Interviewer: What is the target, and where does the binder sit?

Designer: It is an S1 motif domain-containing protein from Motilibacter peucedani, possibly just one domain of it. A nanobody covers a patch of strands and neighbouring loops, where valines lie among charged residues. Every structure and binding outcome here is computed, and none is measured.

Interviewer: The target sequence is: MRAMSRTSDASHATGRVVRWDAPEGVGAVVAHGVPSEIAVSADVVDDVEGWDVEVGDLVAVAYVSGEHGLRATSLRRADGEE

The starting nanobody is: QVQLVETGGGLVQAGGSLRLSCAASGNIFNIILMGWFRQAPGKQRELVAAILSDGTTNYADSVKGRFTISRDNTKGSVYLQMNSLKPEDTAVYYCAAIQRGGSGDLSDYWGRGTQVTVSS

Numbering runs sequentially along each chain, and all changes are in the nanobody. What about phenylalanine in place of Leu52, with arginine in place of Asp108?

Designer: Leu52, in CDR2, rests against target Val18 and Arg19, while Asp108, in CDR3, forms a salt bridge with target Arg16. This variant ranks far worse, with no reliable pose. Charge repulsion or the bulkier ring could be responsible.

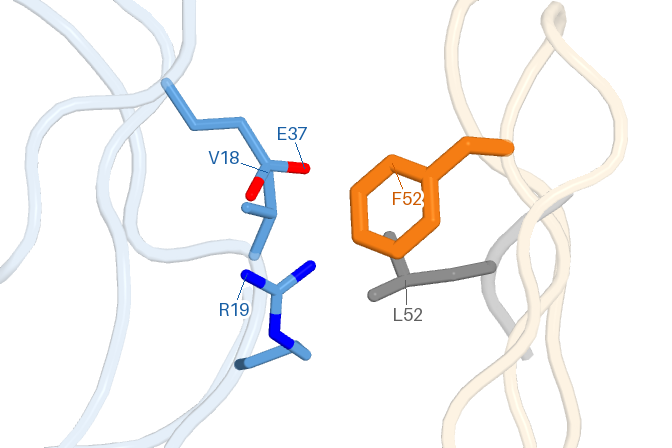
Phenylalanine (orange) in place of Leu52 (gray), with target Val18, Arg19 and Glu37 in blue. Throughout, dashed lines are the polar contacts of just the one model drawn; the description keeps to bonds found in a majority of the models.

Interviewer: And glycine in place of Asn58, with glutamine in place of Asp108?

Designer: Asn58, in CDR2, hydrogen-bonds to the target's Trp20 backbone and touches its Val55; Asp108 pairs with target Arg16. The combination is predicted to be very damaging. No clear pose emerges, perhaps because glycine has no side chain to offer and glutamine no charge.

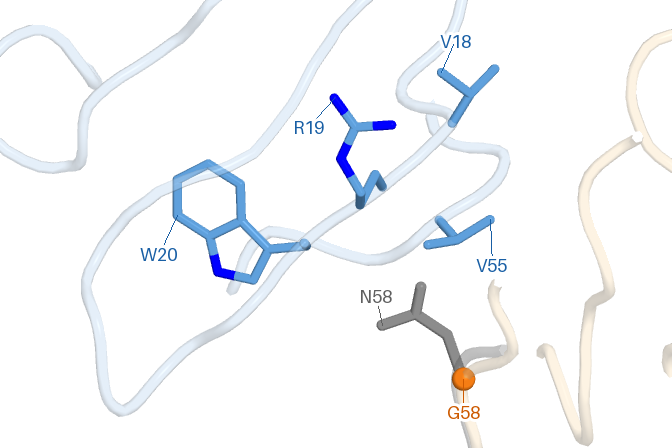
Glycine in place of Asn58, overlaid on the parent pose near target Trp20 and Val55.

Interviewer: What about tryptophan in place of Leu52 and proline in place of Thr56?

Designer: Both CDR2 residues lean on target Arg19, and Leu52 also on Val18. The result is a much poorer predicted binder that finds no convincing position. Tryptophan may crowd the surface, or proline may distort the loop.

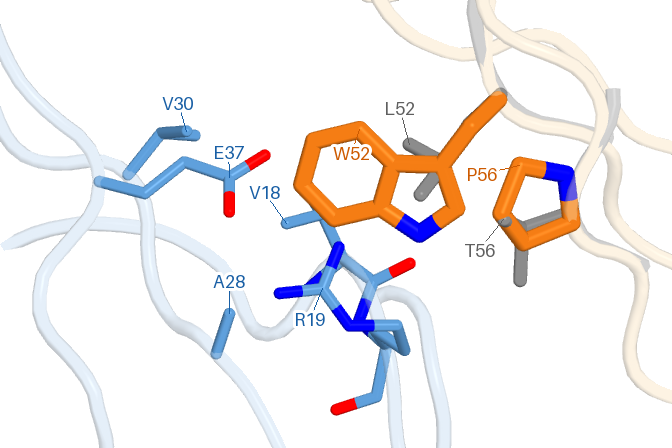
Tryptophan in place of Leu52 and proline in place of Thr56, overlaid on the parent pose near target Val18 and Arg19.

Interviewer: Suppose there is serine in place of both Thr56 and Gly102?

Designer: Thr56 lies against target Arg19, while Gly102, in CDR3, has no lasting contact. This variant ranks better and becomes the parent sequence. Ser56 hydrogen-bonds to Arg19, and nanobody Asp54 gains a salt bridge to the same arginine. That polar pairing may explain the gain, though Ser102, still without steady contact, could contribute indirectly.

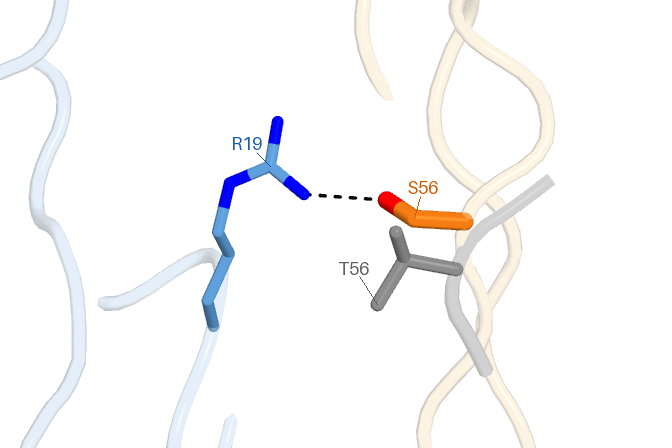
Serine in place of Thr56, beside target Arg19.

Interviewer: How does proline in place of Leu33 fare?

Designer: Leu33, in CDR1, contacts target Val18. By the model, the variant is far less likely to bind, and its placement is uncertain. Proline probably shortens the hydrophobic reach and constrains the backbone.

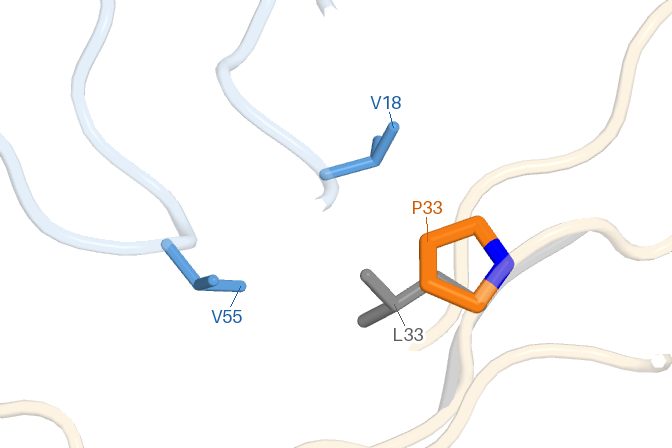
Proline in place of Leu33, near target Val18 and Val55.

Interviewer: And tyrosine in place of Arg100?

Designer: Arg100, in CDR3, hydrogen-bonds to the backbone of target Ala31 and Val34. The change is predicted to destabilize the complex. Tyrosine touches target Val30 and Ser36 and bonds to the Val34 and Ser36 backbone. Nanobody Ile32 gains target Val18, but Leu33 loses it, and framework Leu47 loses its backbone bond to target Glu54 and its contact with Val55. The ring seems to shift the wider fit.

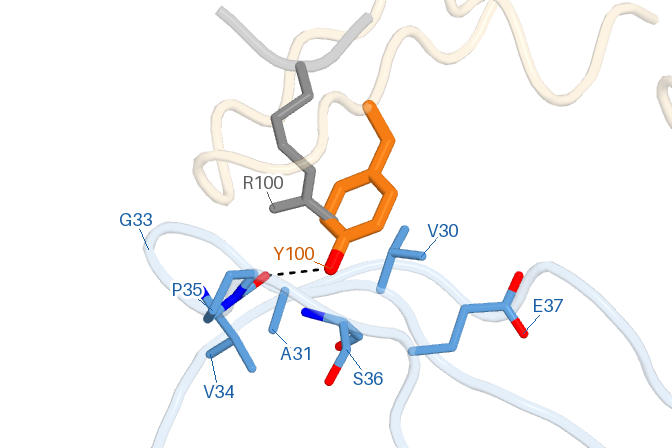
Tyrosine in place of Arg100, among target Val30, Ala31, Val34 and Ser36.

Interviewer: What about lysine in place of Ala50, with proline in place of Ser56?

Designer: In CDR2, Ala50 only grazes target Val55, and Ser56 bonds to target Arg19. The pair ranks far worse, without a dependable pose. Lysine brings a long, charged chain toward a nonpolar spot, and proline removes the hydroxyl; either might be to blame.

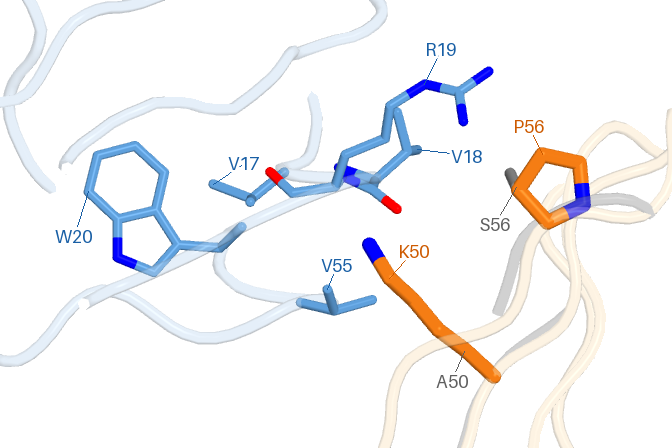
Lysine in place of Ala50 and proline in place of Ser56, overlaid on the parent pose near target Arg19 and Val55.

Interviewer: And isoleucine in place of Gly104, with tyrosine in place of Leu106?

Designer: In CDR3, Gly104 bonds backbone to backbone with target Gly33. Leu106 nestles against target Val30, Ala31 and His32, its backbone bonding to His32. This is a far poorer predicted binder. Ile104 adds a backbone bond to target Val34, Tyr106 also reaches target Gly15 and Arg16, and nanobody Asp105 bonds to His32. However, nanobody Leu33 trades target Val18 for Val55, and the Leu47 backbone bond and Asp54 salt bridge disappear. Extra bulk may displace the rest of the interface.

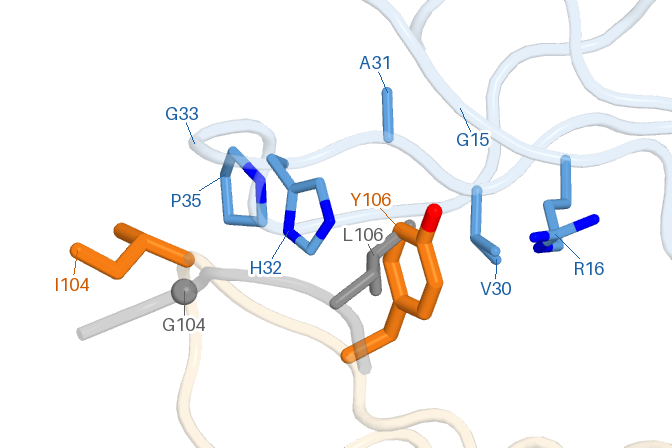
Isoleucine in place of Gly104 and tyrosine in place of Leu106, near target Arg16, Val30, His32 and Gly33.

Interviewer: What does glutamate in place of Leu106 do?

Designer: Leucine covers target Val30, Ala31 and His32. The change is predicted to destabilize the complex severely, leaving no trustworthy pose. A charge is probably costly to bury on this largely nonpolar patch.

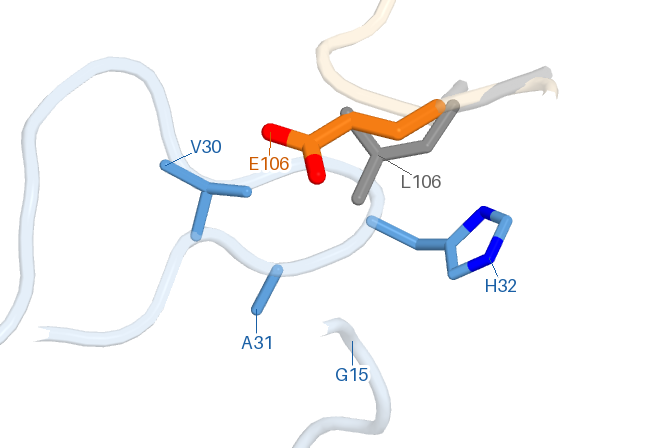
Glutamate in place of Leu106, overlaid on the parent pose near target Val30, Ala31 and His32.

Interviewer: And serine in place of Leu106?

Designer: Leucine's contacts with that same patch are at stake. The variant ranks far worse, and the model cannot place it with confidence. Serine is uncharged, so losing the hydrophobic side chain appears to be harmful in itself.

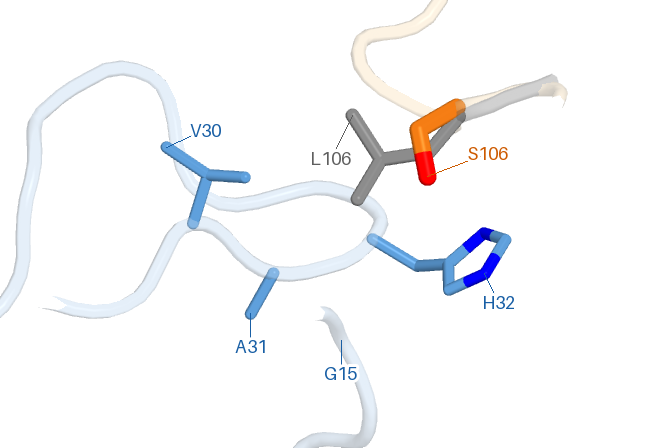
Serine in place of Leu106, overlaid on the parent pose near target Val30, Ala31 and His32.

Interviewer: How about threonine in place of Arg100?

Designer: Arginine reaches the backbone of target Ala31 and Val34. With threonine, binding is much less likely by the model, and no pose is convincing. It is presumably too short to make those hydrogen bonds.

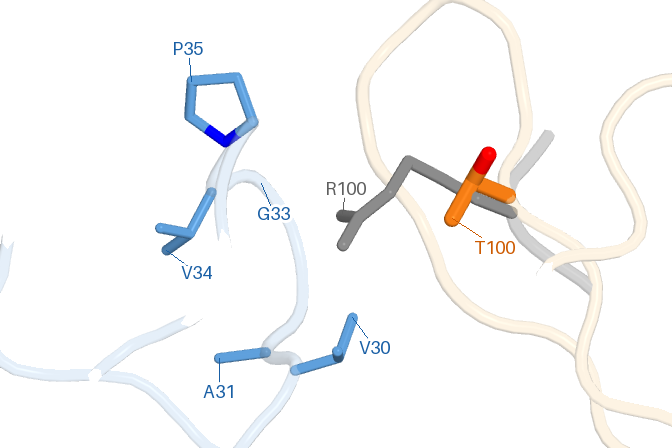
Threonine in place of Arg100, near target Ala31 and Val34.

Interviewer: And leucine in place of Ile98?

Designer: Ile98, in CDR3, sits against target Arg16. The change is predicted to be advantageous and joins the parent sequence. Leucine keeps that contact, while nanobody Leu33 loses target Val18. The contacts do not explain the gain, though leucine's different branching may fit more comfortably.

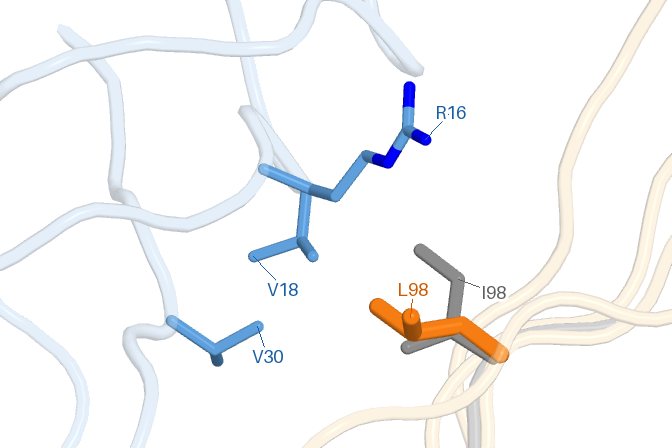
Leucine in place of Ile98, near target Arg16, Val18 and Val30.

Interviewer: What about aspartate in place of Asn58?

Designer: Asparagine bonds to the target's Trp20 backbone and touches its Val55. This variant ranks worse. Aspartate keeps the Val55 contact and nanobody Leu33 regains target Val18, but the Trp20 bond is gone. The likely reason is that aspartate's side chain, unlike asparagine's, cannot donate a hydrogen bond.

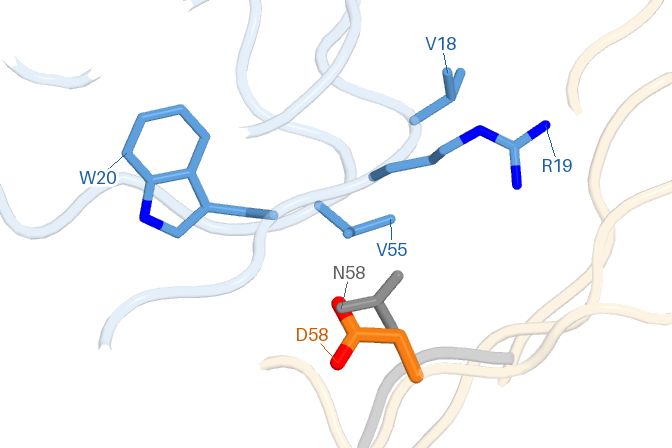
Aspartate in place of Asn58, near target Trp20 and Val55.

Interviewer: And proline in place of Gly104, with asparagine in place of Asp105?

Designer: Gly104 makes its backbone bond with target Gly33, while neighbouring Asp105 just brushes target His32. Together the changes are predicted to be highly damaging, and the pose is unresolved. Proline is stiff and lacks a backbone amide hydrogen, which may disrupt the pairing, though the lost charge could matter too.

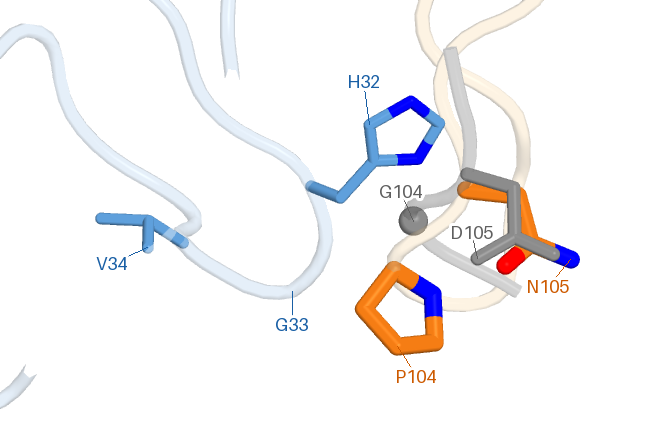
Proline in place of Gly104 and asparagine in place of Asp105, near target His32, Gly33 and Val34.

Interviewer: What happens with lysine in place of Ile32?

Designer: Ile32, in CDR1, packs against target Val30. The variant is a much poorer predicted binder. Lysine makes no persistent target contact, probably because its charged tip prefers water to valine.

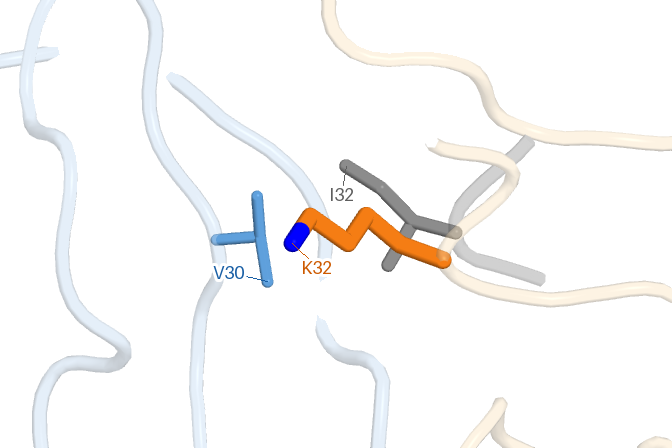
Lysine in place of Ile32, near target Val30.

Interviewer: And glutamate in place of Leu33?

Designer: In the current parent sequence, Leu33 rests on target Val55. Glutamate ranks far worse and yields no reliable pose. As with proline, losing leucine's hydrophobic reach may be the cause, here with a charge added among valines.

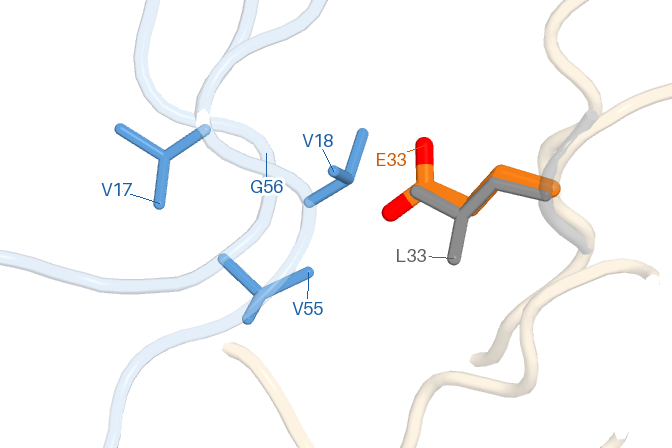
Glutamate in place of Leu33, overlaid on the parent pose near target Val18 and Val55.

Interviewer: What about valine in place of Leu106?

Designer: Leucine still spans target Val30, Ala31 and His32. The change is predicted to destabilize the complex greatly, with no well-defined pose. Valine is nonpolar but shorter and branched nearer the backbone, so shape appears to matter as well as hydrophobicity.

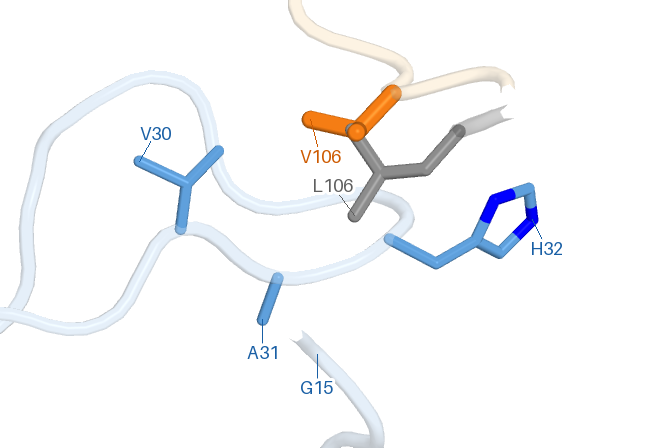
Valine in place of Leu106, overlaid on the parent pose near target Val30, Ala31 and His32.

Interviewer: Which design comes out best overall?

Designer: The one with serine in place of Thr56 and Gly102, and leucine in place of Ile98. It ranks far better than the start, and its predicted interface is moderately confident.

Its sequence is: QVQLVETGGGLVQAGGSLRLSCAASGNIFNIILMGWFRQAPGKQRELVAAILSDGSTNYADSVKGRFTISRDNTKGSVYLQMNSLKPEDTAVYYCAALQRGSSGDLSDYWGRGTQVTVSS

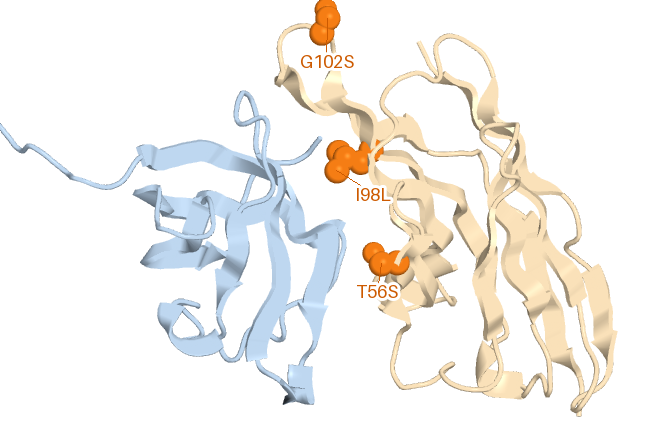
The final complex, with the target pale blue, the nanobody pale orange and the changed side chains as orange spheres.

Interviewer: So what does this target want from a binder?

Designer: The predictions favor well-fitted aliphatic side chains: nanobody Ile32 on target Val30, Leu33 and Leu47 on Val55, Leu52 on Val18, Leu98 along Arg16, and Leu106 across Val30, Ala31 and His32.

They also favor polar partners for the target's arginines, with nanobody Asp54 and Ser56 at Arg19 and Asp108 at Arg16. The target's backbone is met by hydrogen bonds from Asn58 to Trp20, Arg100 to Ala31 and Val34, and Gly104 to Gly33. The evidence for positions 52, 56, 104 and 108 comes only from paired changes, and Leu47 and Asp54 are never varied.

The predictions argue against charges at nanobody positions 32, 33 and 106, shorter side chains at 100 and 106, and losing the hydrogen-bond donor at 58. Every variant that adds a proline or an aromatic ring also ranks worse, even when it makes new contacts.